# Design review of a nanobody against an aldo-keto reductase

The target was an aldo-keto reductase from Lactobacillaceae, possibly a single domain of it. Its site centred on an acidic helix and neighbouring loops.

Target sequence: MDVVEDQYSLIHREAEQELFPYLRENNISFVPFFPLASGLLTGKYTKELSFPEGDIRSENPDFKGERFERIIDKVNEVSKIAKTHDVSTAQLVLAWYMKNPDITVVIPGAKKAEQVASNAKAMQVILSNDEYDKINAIFE

Starting nanobody: QVQLVESGGGLVQAEGSLRLSCLVSGDDLSDYSIGWYRQAPGKQREFVARILRDGSTYYADSVRGRFTISKDNSKKTLYLQMGSLQPEDTAVYYCRLGYYSRYWGQGTQVTVSS

In silico complex, binder last:
């Protein structure tokens, strides 16, 4: 079974343009890495975030300026949907990947070698088609 | 089989207006979200606007306040009213049905001269 791993998340959609059509045509599986975008997609950050000098996040464009603030606004909209499912924002984002037809499997964070089953609550989330479309529209 | 046909593109001077149309055949437009995307020469395709099944609309920041997305379910047609056009709006404009499929139209060229 052929598998491709590449960066893909709600805030990094470049794989959708040419890679996903190619993988589908050739029956190749896709596994995203950084699916929670260094924590940005978990809801743990606010716009008032500041970094200690030398913090590697201070050099990441996703954590800078207007882009960072727009990401936070978008994540806050997703958090409202997560509340209606009684789950964390991270669990709702994982559910979005599981509903995405171009994604074969998602492996969360630092526990990727052991823990798909430990995310059982995310696996039980059933997003409606309307919720899925809304999440997509928020992050476009 | 679903088909998407864009029309209404053309050459227009800066600050001008155009209205794009996307005719959807082979399915019921009311069952889907549908949106506009564009691709300028040498750039990746980017989102412009989307209208959801419930009528909610979403716009890229670069077009907010200048463009209006709408649809007419009885005519199976999606529209994009583009106002205050600028040279940077020059692109091929595509419609896309939903997010699950690769249903794209062939595109319509919009060229905005300065």
């Amino acid at each position: 079974m052929d598998v491709v791993e590449d960066q893909y998340s709600l805030i990094h959609r470049e794989a959708e343009q040419e890679l996903f059509p190619y993988l589908r045509e050739n029956n190749i599986s896709f596994v995203p890495f950084f699916p929670l975008a260094s924590g940005l997609l978990t809801g743990k950050y606010t716009k008032e975030l500041s970094f200690p000098e030398g913090d590697i996040r201070s050099e990441n464009p996703d954590f800078k300026g207007e882009r960072f603030e727009r990401i936070i606004d978008k994540v806050n909209e997703v958090s409202k949907i997560a509340k209606t499912h009684d789950v964390s924002t991270a669990q709702l984002v994982l559910a979005w990947y599981m509903k995405n037809p171009d994604i074969t499997v998602v492996i969360p964070g630092a526990k990727k070698a052991e823990q798909v089953a430990s995310n059982a609550k995310a696996m039980q989330v059933i997003l409606s088609n309307d919720e899925y479309d809304k999440i997509n529209a928020i992050f476009e | 089989q679903v088909q998407l046909v864009e029309s209404g593109g053309g050459l227009v001077q800066a600050e001008g207006s155009l209205r794009l149309s996307c005719l959807v055949s082979g399915d019921d437009l009311s069952d889907y979200s549908i949106g506009w995307y564009r691709q300028a020469p040498g750039k990746q395709r980017e989102f412009v606007a989307r209208i959801l099944r419930d009528g909610s609309t979403y716009y890229a920041d670069s077009v907010r306040g200048r463009f209006t997305i709408s649809k007419d379910n009885s005519k199976k047609t999606l529209y994009l009213q583009m106002g205050s056009l600028q040279p940077e709006d020059t692109a091929v404009y595509y419609c896309r049905l939903g997010y699950y499929s690769r249903y794209w139209g062939q595109g319509t060229q919009v060229t905005v001269s300065s």

All structures were predicted, and effects on binding were computed from them rather than measured. Numbering runs sequentially along each chain. Each candidate was built from the baseline, the best design at that point.

## R102Q

Binder Arg102, in CDR3, lay near the like-charged target Arg24. With R102Q installed, the nanobody was predicted to be a superior binder and became the baseline. Gln102 made no consistent contact, so the gain probably came from relieving repulsion.

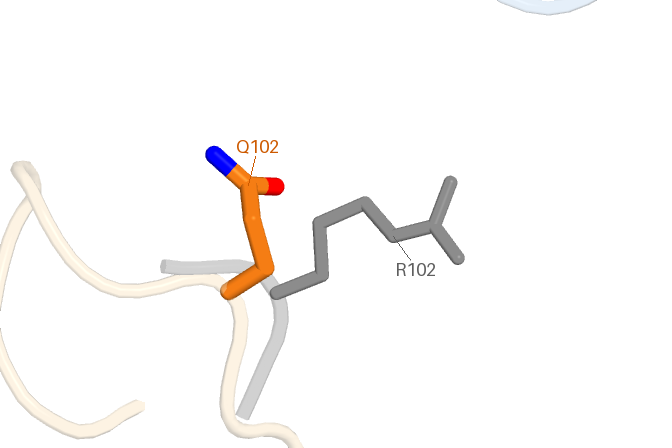
R102Q, with the old side chain gray and the new one orange; target residues, blue elsewhere, are too distant to appear. Only one of the repeated predictions is pictured each time, with dashes for its possible hydrogen bonds; the text follows the consensus of the predictions, so the two can differ.

## S33T and S101G

Binder Ser33 (CDR1) rested against and hydrogen-bonded to target Asp133, while Ser101 (CDR3) had no steady partner. The mutations made the modelled interaction far weaker and were dropped. The complex could not be placed reliably, and the two effects could not be separated here.

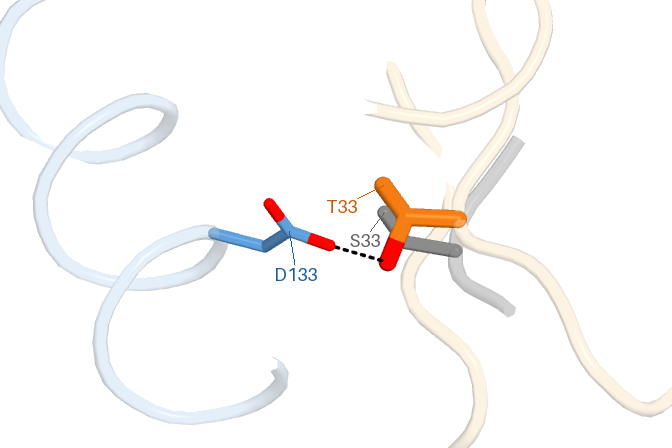
S33T beside target Asp133.

## G98E

Binder Gly98, in CDR3, made no lasting contact. G98E was predicted to be highly unfavorable for binding and was discarded. No dependable pose emerged; a larger, acidic residue may have been unwelcome near target Asp133, or the loop may have needed glycine's flexibility.

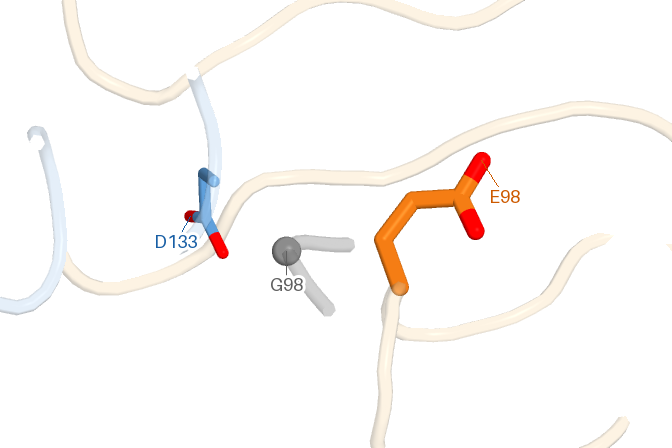
G98E near target Asp133.

## S33T

This candidate changed only binder Ser33, the partner of target Asp133. Predicted affinity fell sharply, and serine stayed. The binding geometry became uncertain. Threonine keeps the hydroxyl, so its extra methyl group perhaps fitted poorly in this particular baseline.

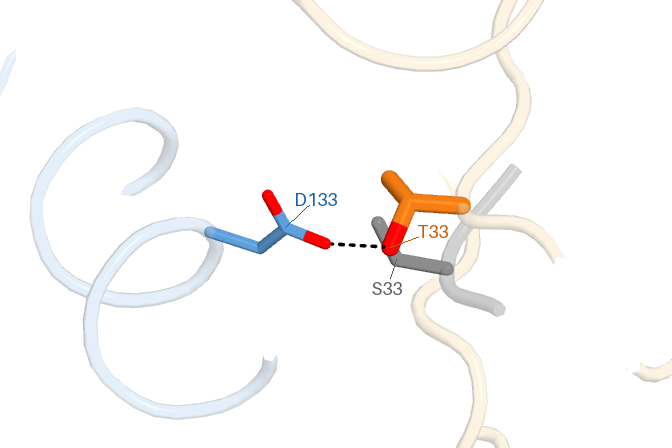
The lone S33T mutation with target Asp133.

## Y32V

Binder Tyr32, in CDR1, had no regular target partner. The Y32V candidate was expected to bind less avidly than the baseline and was set aside. Its placement was uncertain, and direct contacts did not explain the loss.

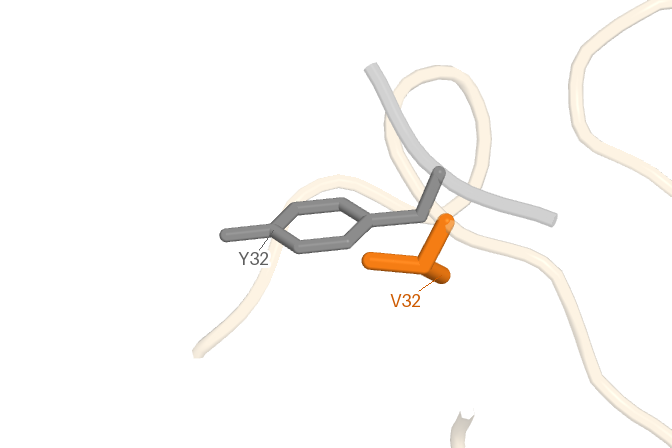
Y32V, with no target residue near enough to draw.

## R53G and Y58V

In the binder's CDR2, Arg53 formed a salt bridge with target Asp130, and Tyr58 leaned on target Ala137. The double mutant was the weaker binder in prediction and was not kept. It had no convincing pose. Losing a positive charge facing the acidic helix was a plausible cause, though neither mutation was tested alone.

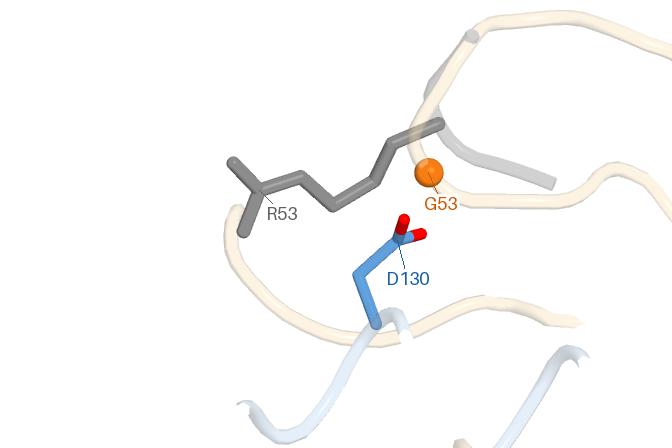
R53G opposite target Asp130.

## Y58G and S101V

Binder Tyr58 gave up the ring that met target Ala137, and the unengaged Ser101 became valine. With both installed, the candidate was a superior binder by computation and became the baseline.

Neither new residue held a contact. Binder Tyr37 lost its hydrogen bond to target Glu140, and packing was lost between binder Tyr99 and Glu140 and between binder Ser33 and target Asp133. Binder Arg53 now paired with Asp133, suggesting a shifted fit, but the contacts offered no clear reason for the gain.

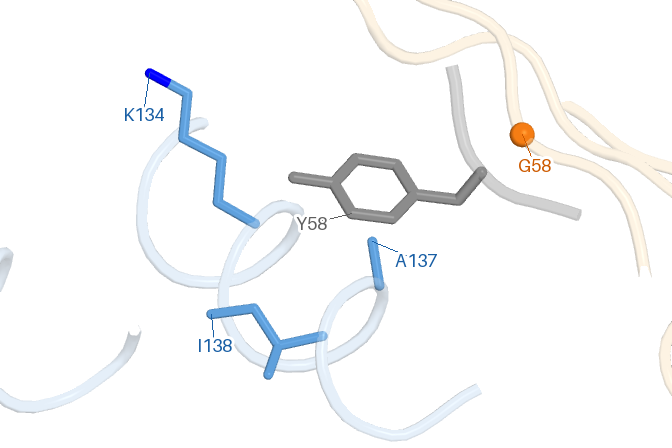
Y58G with target Lys134, Ala137 and Ile138.

## S33M, R53P and Y100F

Binder Ser33 and Arg53 both engaged target Asp133, while Tyr100 (CDR3) lay against target Lys99, Pro101 and Tyr132. Replacing all three made the predicted interaction much weaker, so the baseline stood. No reliable complex resulted, possibly because neither methionine nor proline could reproduce the polar bonds to Asp133.

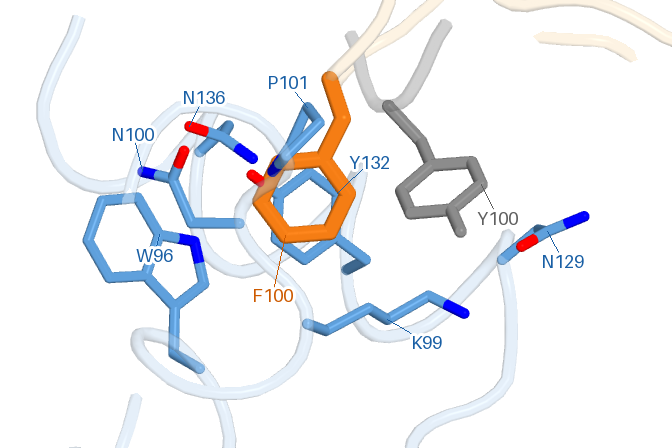
Y100F among target residues including Lys99, Pro101 and Tyr132.

## Y100D and V101G

Binder Tyr100 covered the patch around target Pro101, and its neighbour Val101 had no steady contact. The pair of mutations was computed to be favorable for binding and was carried forward.

Asp100 touched only Pro101, Gly101 made a backbone hydrogen bond to target Arg24, and framework Arg45 reached target Gln17. Smaller residues may have let CDR3 settle closer, although neither mutation could be credited alone.

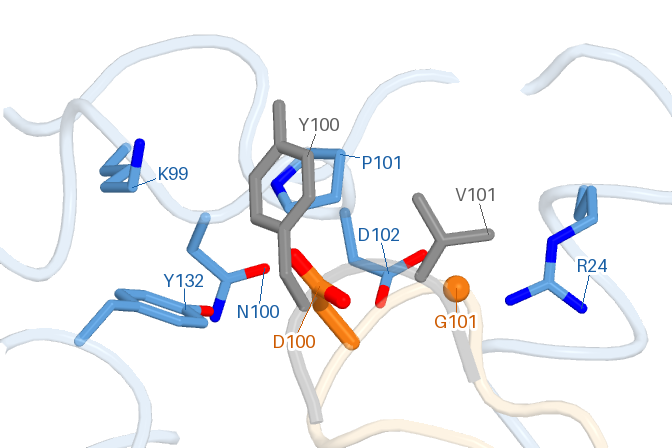
Y100D and V101G with target residues including Arg24, Pro101 and Asp102.

## D28F and D100Y

Binder Asp28 (CDR1) had no stable contact, and Asp100 sat against target Pro101. With both made aromatic, modelled affinity fell steeply, and the candidate was dropped. Its pose was unresolved. Earlier baselines had accommodated Tyr100, so the cause may have been Phe28, or tyrosine's fit in the altered loop.

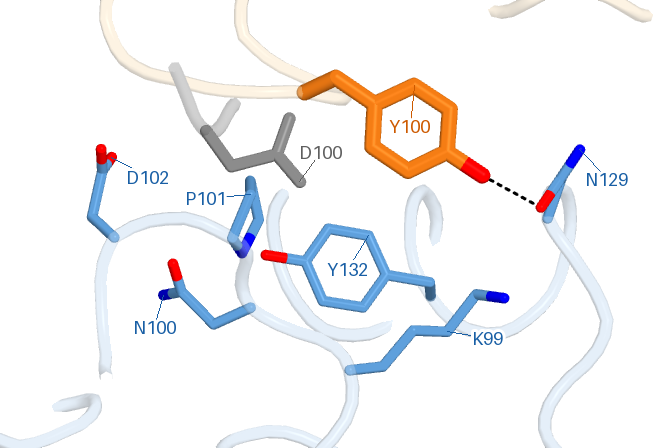
D100Y facing target Lys99, Pro101 and Tyr132.

## Y99K and D100K

In CDR3, binder Tyr99 lay across target Asp133 and Asn136 and hydrogen-bonded to Glu140, while binder Asp100 met target Pro101. The double-lysine candidate was expected to bind far less avidly and was rejected. It found no credible placement, suggesting that flexible positive side chains could not replace those contacts even beside an acidic helix.

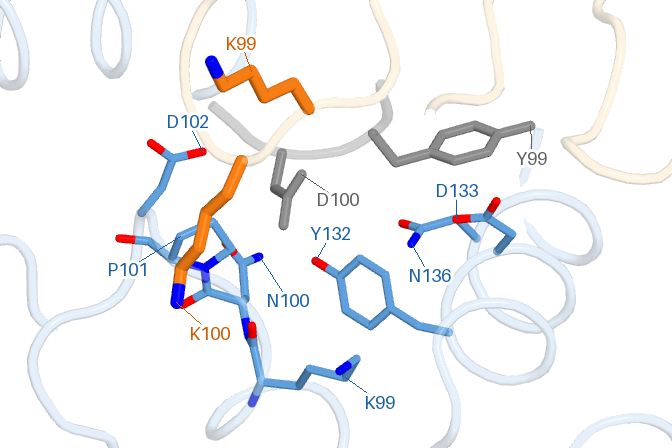
Y99K and D100K with target residues including Pro101, Asp133 and Asn136.

## R53G, R96F and G101R

Binder Arg53 bridged to target Asp133. In CDR3, Arg96 paired with target Glu16, close to target Arg13, and Gly101 bonded to target Arg24. The triple mutant was predicted to be much the weaker binder and went no further. Its geometry was unreliable; removing both salt bridges and placing arginine near Arg24 could each have contributed.

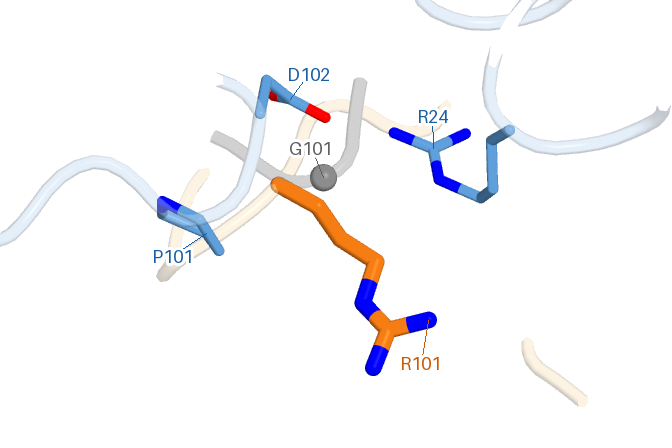
G101R near target Arg24, Pro101 and Asp102.

## R50Y and Y99G

Binder Arg50 (CDR2) formed a salt bridge with target Glu140, to which binder Tyr99 also hydrogen-bonded. With both replaced, the nanobody was modelled as a far inferior binder, and the baseline remained. No trustworthy pose was found, plausibly because Glu140 lost these partners and the helix lost its aromatic cover.

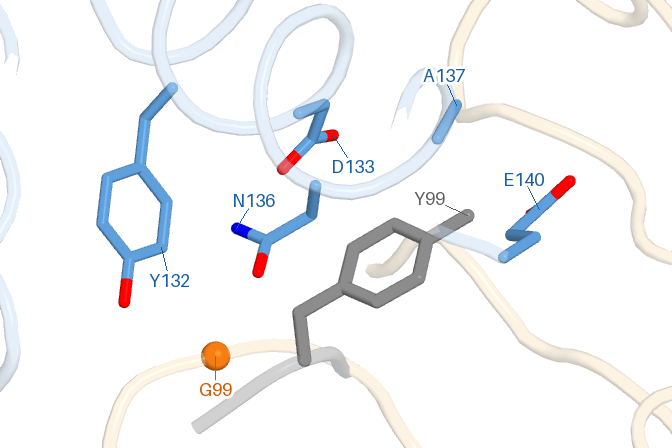
Y99G over target Asp133, Asn136 and Glu140.

## R50G and Y103F

Binder Arg50 held target Glu140, whereas Tyr103 (CDR3) only grazed target Arg24. The mutations greatly weakened the computed interaction and were discarded. The complex was poorly defined. The missing salt bridge seemed a likelier cause than the missing hydroxyl, though this was not isolated.

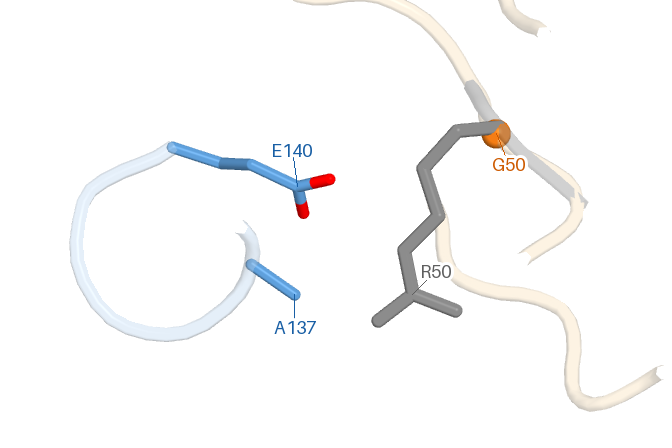
R50G with target Ala137 and Glu140.

## D31S, S33T and D100S

Binder Asp31 (CDR1) had no fixed partner, Ser33 hydrogen-bonded to target Asp133, and Asp100 touched target Pro101. The combination was predicted to favor binding and became the baseline.

Thr33 and Ser100 preserved those contacts, and framework Gln44 gained packing and a hydrogen bond with target Glu14. Shedding negative charge may have suited the acidic surface. S33T had been harmful alone, so its effect apparently depended on the surrounding sequence.

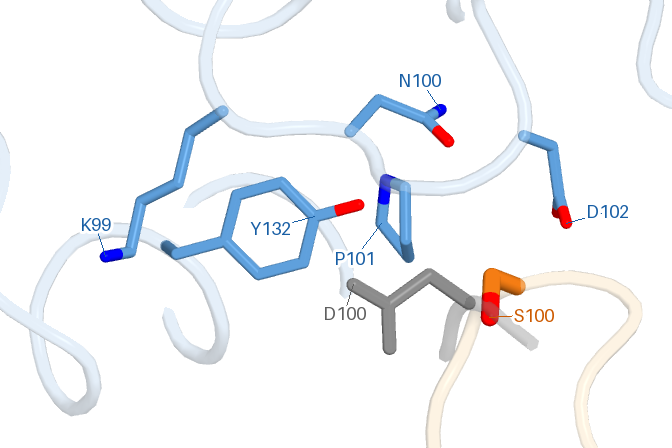
D100S beside target residues including Pro101 and Asp102.

## Y99W and S100R

Binder Tyr99 engaged target Asp133, Asn136 and Glu140, and binder Ser100 met target Pro101. With both enlarged, predicted affinity fell a long way, and the baseline was retained.

Trp99 lay instead against target Lys99, Pro101 and Tyr132, while Arg100 merely brushed Pro101. Binder Thr33 and Gln44 lost their hydrogen bonds, and binder Asp54 came near the like-charged target Asp130. The added bulk probably displaced the nanobody.

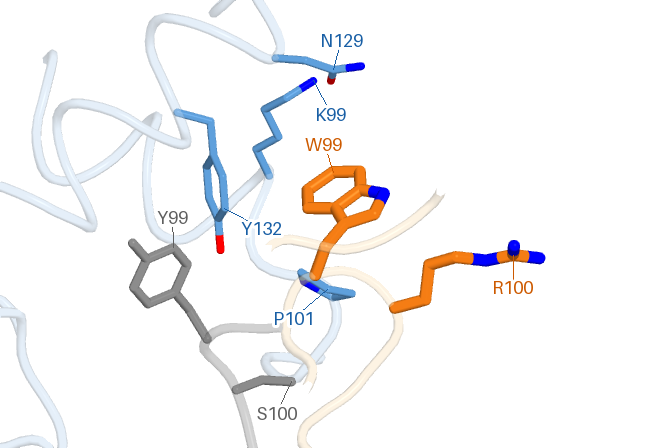
Y99W and S100R with target Lys99, Pro101, Asn129 and Tyr132.

## The final design and what the target wants

The best design carried D31S, S33T, Y58G, Y100S, S101G and R102Q. It was predicted to bind far better than the starting nanobody, with a confidently modelled interface.

Final sequence: QVQLVESGGGLVQAEGSLRLSCLVSGDDLSSYTIGWYRQAPGKQREFVARILRDGSTGYADSVRGRFTISKDNSKKTLYLQMGSLQPEDTAVYYCRLGYSGQYWGQGTQVTVSS

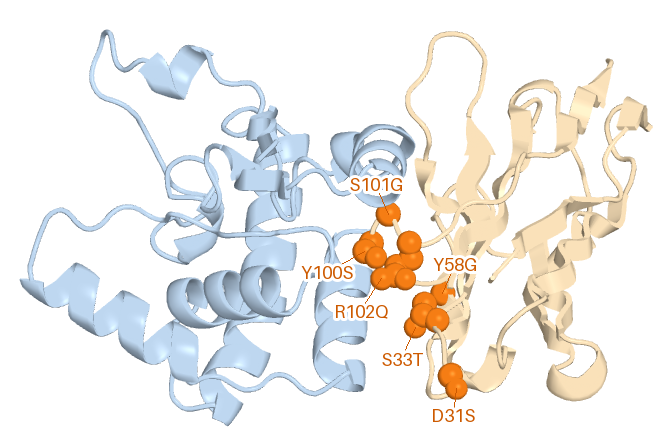
The final complex, with the target pale blue, the binder pale orange and mutated side chains as orange spheres.

The predictions favored binder arginines at 50, 53 and 96, facing target Glu140, Asp133 and Glu16 respectively. They also favored tyrosine at 99 along the helix and a small hydroxyl residue at 33 for Asp133, with threonine acceptable only in a later background. Much of this evidence came from combined mutations.

In CDR3, the preferred pattern was glycine at 98, small residues at 100 and 101, and neutral glutamine at 102, with the last two making backbone hydrogen bonds to target Arg24. Framework Gln44, Arg45 and Trp104 extended the interface over target Glu14, Glu16 and Gln17. The predictions disfavored candidates that removed the salt-bridging arginines, replaced binder Tyr32 or Tyr99, or carried positive charge at binder positions 99 to 102, despite the site's overall acidity.